Biochemist: Which surface does this 66-residue minibinder cover on its target, an EF-1-gamma C-terminal domain-containing protein?

Target: MGPYWARWSIWYAEYRYPEELTQTFMSCNLITGMFQRLDKLRKNAFASVILFGTNNASSISGVWVFRGQELAFTLCPDWQVDYESYAWRKLDPDSAECRALVKEYFSWEGDFQHVGKAFNQGKIFK

Starting binder: PSPEEQEERFLRLLAELARESPRAKRTLVDQFEAMAEEGEEDGEGGLSASEAARLLRAVEEEYEQQ

Backbone model:
């Protein structure tokens, strides 16, 4: 294991099935349930995951900061369902997009123009 | 890109965010500190969670001065 796993990476995650998000309280439980299943990942990652919108018009997306240059979900079979429920995209720290996303998701402030829905509730994976 | 270049890009991002957003800075500091408390691996050639938190704290915020 070379030093590359000690280098941090930033990822954008978008829940793949927004049409299934019918009630916002259930969507909040989906996020916290994921956090509970991923408890052992806290040594290697943190994240801000946000619920946007209202009943029947919701979305979930987050910004994750991982130790290393690869997502750690392959390390544990129990994490595969949550990993596969999101579309993951690695962000370039030098890009304006990455700076805006990190700023908005870790301050819970901003326009969130990429979403097109209003901020509802943020949750920190810690 | 080399591991060192990737780390430099990450550090540049952290410094920029810490200067322009006190709220994002505070959240990021809190999260790096929490991660360090969970069990920090010995850093060999890489930035640790403790080091990231210290770096962020050291960056002077543009709106902190009066």
């Amino acid at each position: 294991m070379g030093p590359y796993w000690a280098r941090w990476s930033i990822w954008y995650a978008e829940y793949r099935y927004p049409e299934e998000l019918t009630q916002t309280f259930m969507s909040c439980n989906l996020i916290t349930g994921m956090f509970q299943r991923l408890d052992k990942l806290r040594k290697n990652a943190f994240a801000s995951v946000i619920l946007f919108g209202t009943n029947n018009a919701s979305s979930i997306s987050g910004v994750w900061v991982f130790r290393g240059q690869e997502l750690a979900f392959t390390l544990c079979p129990d994490w595969q369902v949550d990993y596969e429920s999101y579309a993951w995209r690695k962000l370039d720290p030098d890009s304006a997009e990455c700076r805006a996303l990190v700023k908005e998701y870790f301050s819970w402030e901003g326009d969130f123009q990429h979403v097109g829905k209003a901020f509802n509730q943020g949750k920190i994976f810690k | 890109p080399s591991p060192e270049e990737q780390e430099e890009r990450f550090l540049r991002l952290l410094a920029e965010l810490a200067r322009e957003s006190p709220r994002a800075k505070r959240t990021l500091v809190d999260q790096f500190e929490a991660m360090a408390e969970e069990g920090e691996e010995d850093g060999e050639g890489g930035l640790s969670a403790s080091e990231a938190a210290r770096l962020l704290r050291a960056v002077e915020e543009e709106y902190e001065q009066q």

Structural biologist: It covers a hydrophobic patch around the target's Trp8, Phe46 and Phe106, bordered by charged residues. Every structure and effect I describe is computed rather than measured.

Biochemist: Do the binder substitutions Phe10 to Trp, Arg23 to His and Ser48 to Gly damage binding?

Structural biologist: They do; predicted binding suffers greatly. Binder Phe10 nestles against the target's Trp8, Ile10 and Val65, whereas Trp loses Val65 and reaches target Trp5. Binder His23 trades a salt bridge to target Glu109 for a hydrogen bond, and position 48 stays marginal. The indole may fit poorly, but its effect isn't isolated.

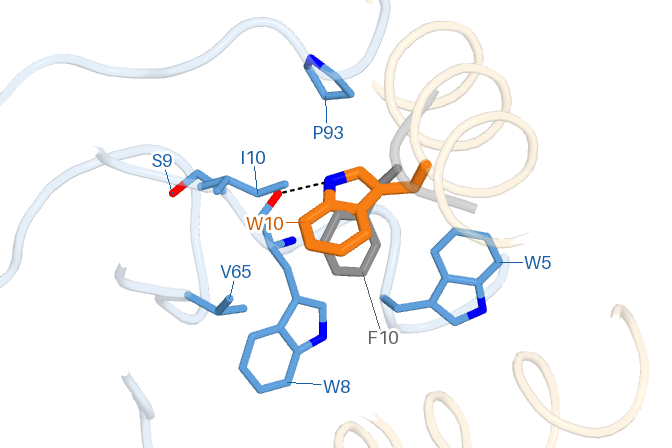
Phe10 to Trp, with the old side chain gray, the new one orange, and target residues including Trp8, Ile10 and Val65 blue. Only one of the repeated predictions is pictured each time, with dashes for its possible hydrogen bonds; a bond that most other predictions lack is treated as absent in the text.

Biochemist: Does Leu17 to Ala make the starting design a weaker binder?

Structural biologist: No, a stronger one, as modelled. Ala keeps contact with target Lys103 but gives up Val102, while binder Leu13 gains target Cys98 and binder Glu40 pairs with target Arg67. Less bulk may let the first helix settle better. This mutant becomes the working design.

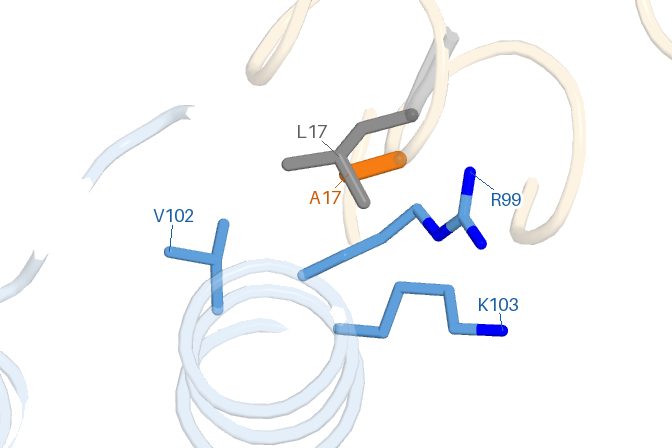
Leu17 to Ala, beside target Arg99, Val102 and Lys103.

Biochemist: After Leu13 to Val, Gln31 to Gly and Gly39 to Leu, does it attach better?

Structural biologist: Yes, it is predicted to attach better. Binder Val13 keeps target Pro93 and exchanges Cys98 and Arg99 for Val102. Binder Gly31 largely gives up glutamine's contacts with target Phe46, Ile124 and Lys126. Binder Leu39 reaches target Lys43 and Arg67, whose long aliphatic stems can suit leucine; glycine had no lasting partner. The credit can't be divided, and all three are carried forward.

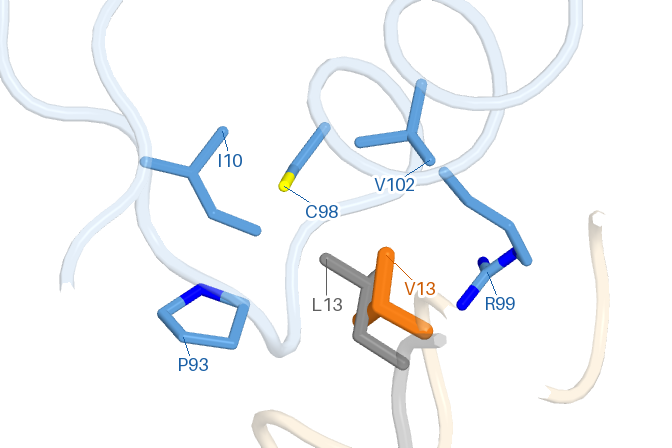
Leu13 to Val, beside target Pro93, Cys98, Arg99 and Val102.

Biochemist: What do Arg23 to Gln, Ala49 to Leu and Tyr63 to Trp do to binding?

Structural biologist: They weaken predicted binding. Binder Arg23 hydrogen-bonds to the target's Ser107 backbone and lies against Trp108, while Gln only grazes that region. Neither of the other new side chains holds a target contact, so the cause is uncertain.

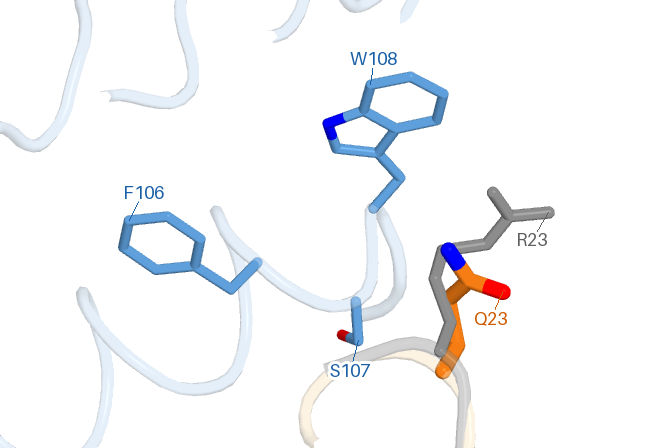
Arg23 to Gln, beside target Phe106, Ser107 and Trp108.

Biochemist: Does Arg23 to Gln alone damage binding?

Structural biologist: It doesn't; computed binding is stable. Gln touches target Ser107 without the hydrogen bond. That suggests the previous loss involves binder positions 49 or 63, alone or in combination. The working design keeps Arg.

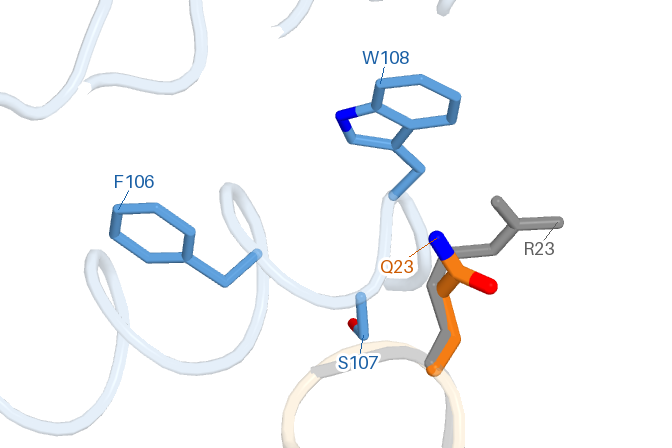
Arg23 to Gln alone, near target Phe106, Ser107 and Trp108.

Biochemist: Do Leu14 to Ile, Ala34 to Leu and Ala49 to Lys make a weaker binder?

Structural biologist: Yes, weaker in the prediction. Binder position 14 loses target Val102, position 49 loses a glancing touch on target Trp8, and Leu34 meets target Lys126 just as alanine does. Branched isoleucine might sit less comfortably in the helix, but any of the three could be responsible.

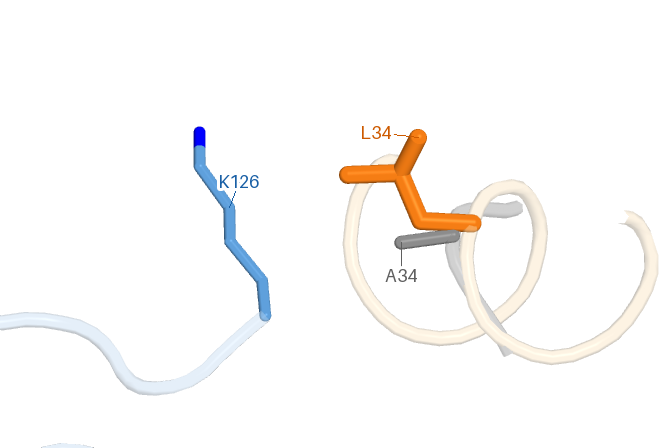
Ala34 to Leu, beside target Lys126.

Biochemist: With Val13 to Trp, Thr27 to Ile and Asp30 to Trp, does the binder attach better?

Structural biologist: No, it is expected to attach less well. Binder Trp13 adds the target's Ile10, Cys98 and Arg99, plus a hydrogen bond to its Pro93 backbone; the other two keep their partners. However, binder Arg9, Phe10 and Leu14 lose contacts, so the large ring may displace its neighbours.

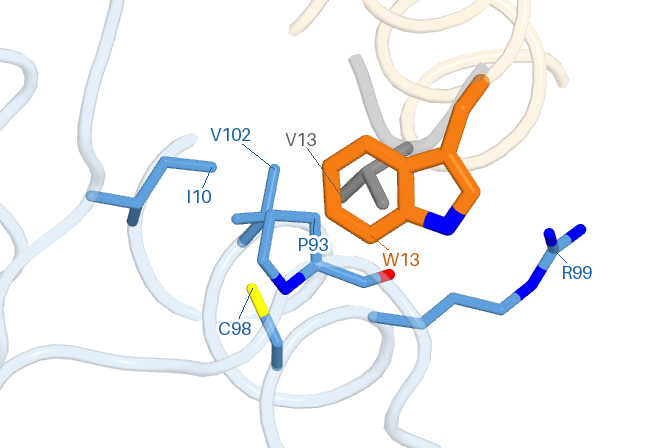
Val13 to Trp, among target Ile10, Pro93, Cys98, Arg99 and Val102.

Biochemist: What do Ser48 to Ala and Ala52 to Val do?

Structural biologist: They strengthen modelled binding. Binder position 48 leaves target Arg7 and skims Trp8, while Val52 rests against that same target ring, which the shorter alanine doesn't steadily reach. Covering the ring may help, as may alanine's helix preference at 48. Both join the working design.

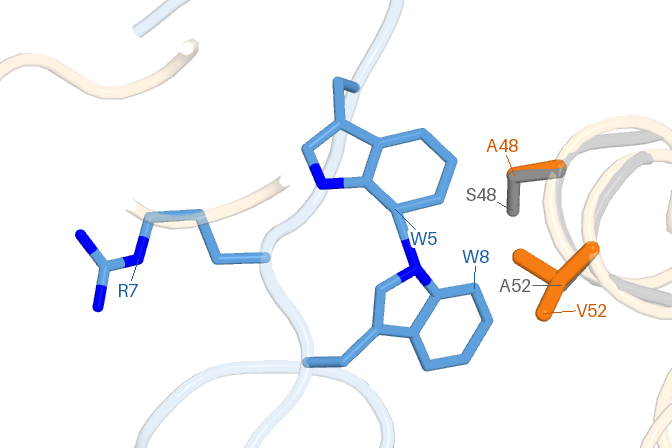
Ser48 to Ala and Ala52 to Val, near target Trp5, Arg7 and Trp8.

Biochemist: Does Thr27 to Arg harm binding?

Structural biologist: It doesn't; predicted binding is stable. Arg retains the target's Phe106 and Ile124, adds Trp108, and hydrogen-bonds to the Phe106 and Ser107 backbone. Meanwhile binder Arg23 shifts from target Trp108 toward Glu109, so gains and losses may cancel. Thr stays.

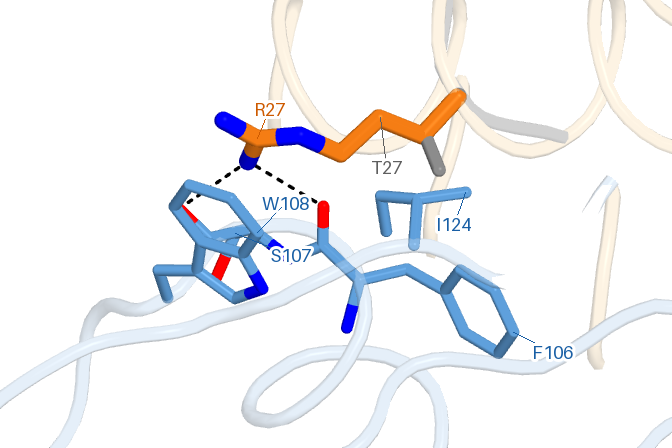
Thr27 to Arg, beside target Phe106, Ser107, Trp108 and Ile124.

Biochemist: Is the mutant with Pro3 to Ala, Phe10 to Trp and Leu28 to Phe a weaker binder?

Structural biologist: Yes, far weaker by prediction. Binder Trp10 keeps target Trp8 but loses Ile10 and Val65. Binder Phe28 keeps leucine's partners, and Ala3 touches target Arg7. Both mutants carrying Trp10 lose target Val65 and fare very poorly, which suggests Phe fits better, though neither isolates it.

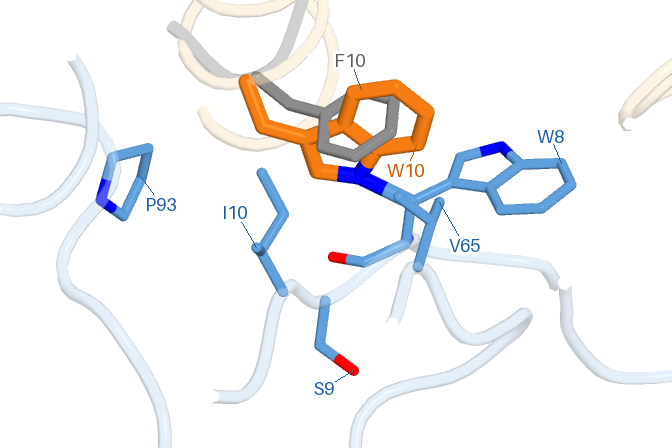
Phe10 to Trp, near target Trp8, Ile10 and Val65.

Biochemist: After Leu28 to Met, Phe32 to Met and Glu44 to Tyr, is attachment better?

Structural biologist: No, computed attachment is much poorer. Binder Met28 still meets target Phe46 and Phe106, but Met32 loses the target's Trp8 and Val65. Binder Tyr44 forfeits salt bridges to target Lys43 and Arg67. Losing either the aromatic fit or the charge pairing could be costly.

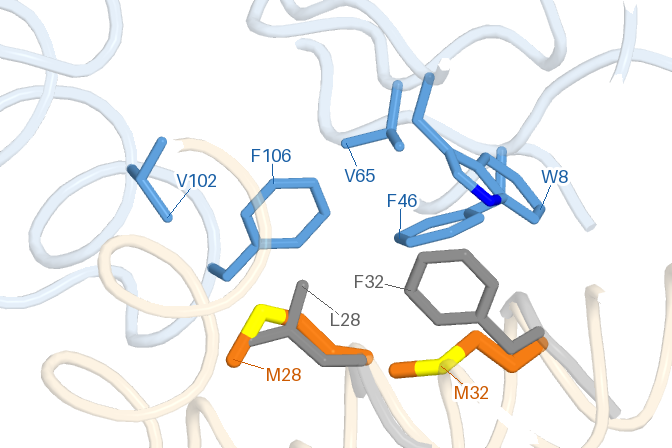
Leu28 to Met and Phe32 to Met, near target Trp8, Phe46, Val65 and Phe106.

Biochemist: How do Ala24 to Val and Ala34 to Ser affect binding?

Structural biologist: They weaken it in the model. Binder Val24 gains target Lys103 but loses a backbone hydrogen bond to target Phe106; binder Ser34 keeps target Lys126. That bond also disappears in harmless mutants, so crowding seems more plausible, especially as binder Val13 and Ala17 lose contacts.

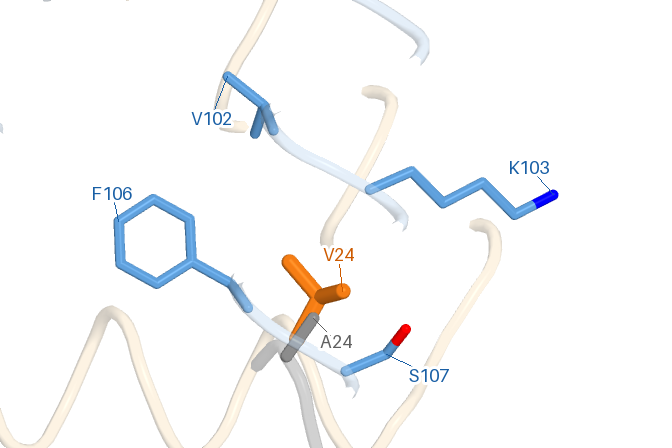
Ala24 to Val, beside target Lys103, Phe106 and Ser107.

Biochemist: Does Asp30 to Ser damage binding?

Structural biologist: It doesn't; modelled binding holds. Asp leans against target Lys126 and Ser hydrogen-bonds to it, so the negative charge appears dispensable. The working design retains Asp.

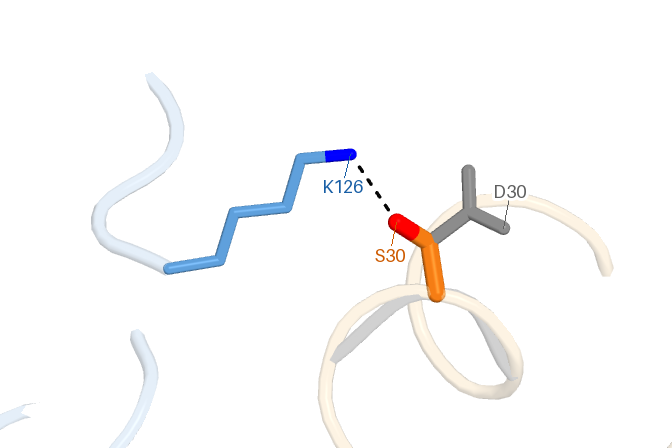
Asp30 to Ser, beside target Lys126.

Biochemist: Do Thr27 to Arg and Asp30 to Ser together make a weaker binder?

Structural biologist: No, predicted binding is essentially unchanged. Each forms the hydrogen bonds it makes alone, and binder Arg23 trades the target's Ser107 and Trp108 for Glu109. The extra polar contacts bring no evident gain, and neither substitution is kept.

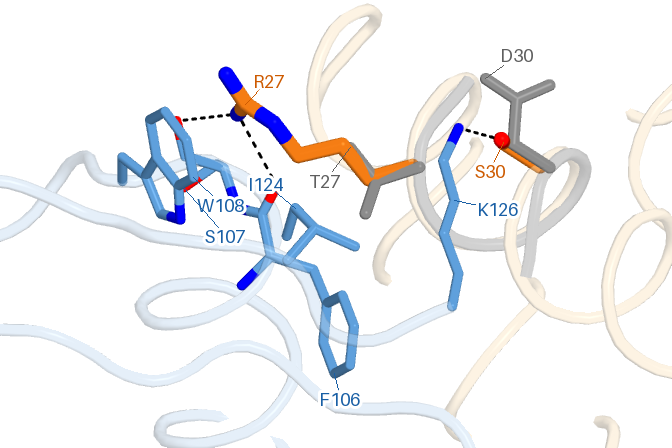
Thr27 to Arg and Asp30 to Ser, near target Phe106, Ser107, Trp108 and Lys126.

Biochemist: With Glu7 to Arg and Leu28 to Phe, does the binder attach better?

Structural biologist: No, it is predicted to attach less well. Binder Arg7 loses glutamate's hydrogen bond to target Trp8. Binder Phe28 still meets target Phe46 and Phe106, but binder Phe32 loses target Val65 and binder Met35 loses target Phe46. The added ring may disturb its neighbours, though the charge reversal could also matter.

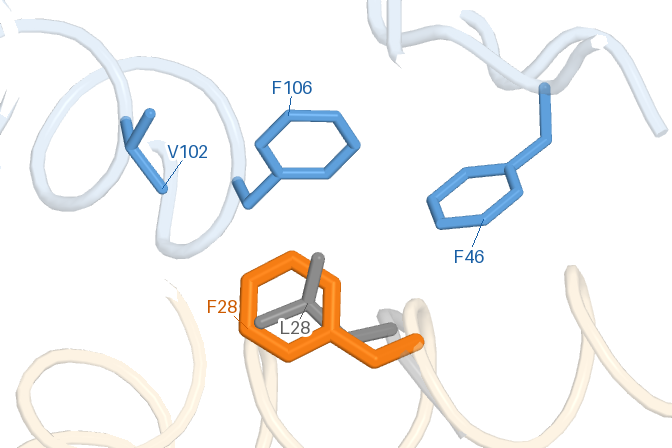
Leu28 to Phe, beside target Phe46, Val102 and Phe106.

Biochemist: What does Glu7 to His do?

Structural biologist: Nothing notable; computed binding holds steady. His touches target Trp5 instead of hydrogen-bonding to Trp8, so losing that bond probably doesn't explain the previous mutant by itself. Glu stays.

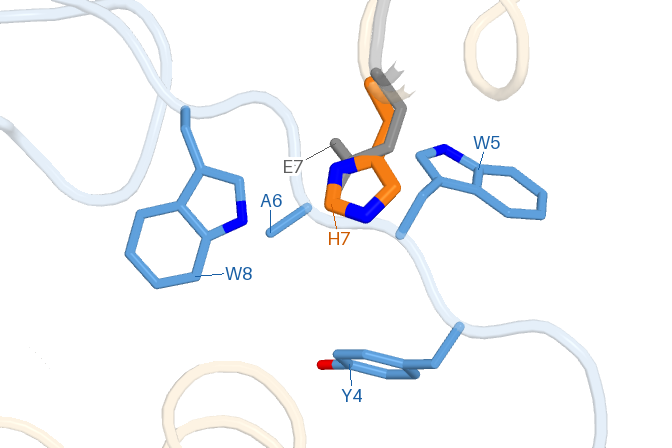
Glu7 to His, near target Tyr4, Trp5 and Trp8.

Biochemist: Does Gly45 to Ala impair binding?

Structural biologist: It doesn't; expected binding is stable. Neither residue has a lasting target contact from this binder loop, which apparently has room for a methyl group. Gly remains.

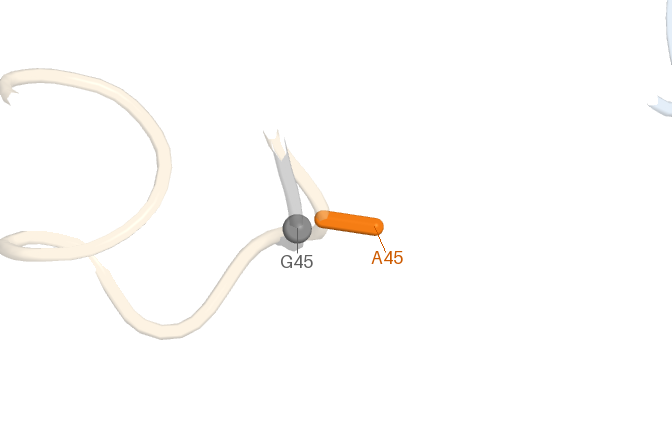
Gly45 to Ala, with no target residue close enough to be drawn.

Biochemist: Which design is best overall?

Structural biologist: The one carrying Leu13 to Val, Leu17 to Ala, Gln31 to Gly, Gly39 to Leu, Ser48 to Ala and Ala52 to Val. It is predicted to bind far better than the start, with a confidently modelled interface.

Final binder: PSPEEQEERFLRVLAEAARESPRAKRTLVDGFEAMAEELEEDGEGGLAASEVARLLRAVEEEYEQQ

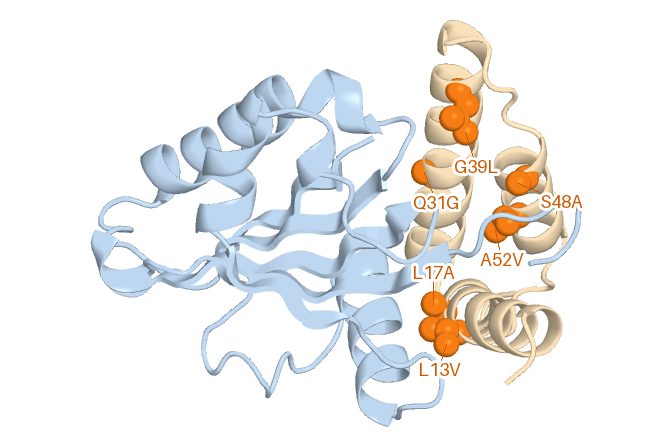
The final complex, with the target pale blue, the binder pale orange, and side chains that differ from the start as orange spheres.

Biochemist: What does this target want from a binder?

Structural biologist: The predictions favor a closely fitted hydrophobic centre: binder Phe10 and Phe32 against target Trp8 and Val65, binder Leu28 against target Phe46 and Phe106, and binder Met35 and Val52 covering more of target Trp8. They favor small binder residues along the target's helix, most clearly Ala17, and probably Val13 and Ala24.

At the rim, binder Glu16, Glu20 and Glu44 pair with target Arg99, Lys103 and the Lys43–Arg67 patch respectively, and binder Leu39 lies against that patch, though none is tested alone. Binder positions 7, 23, 27 and 30 tolerate the polar replacements tried singly.

On the evidence of combined substitutions, the predictions argue against Trp at binder positions 10 or 13, extra bulk at 24 or 28, and giving up the ring at 32 together with the acid at 44. They favor side chains that fit without displacing their neighbours.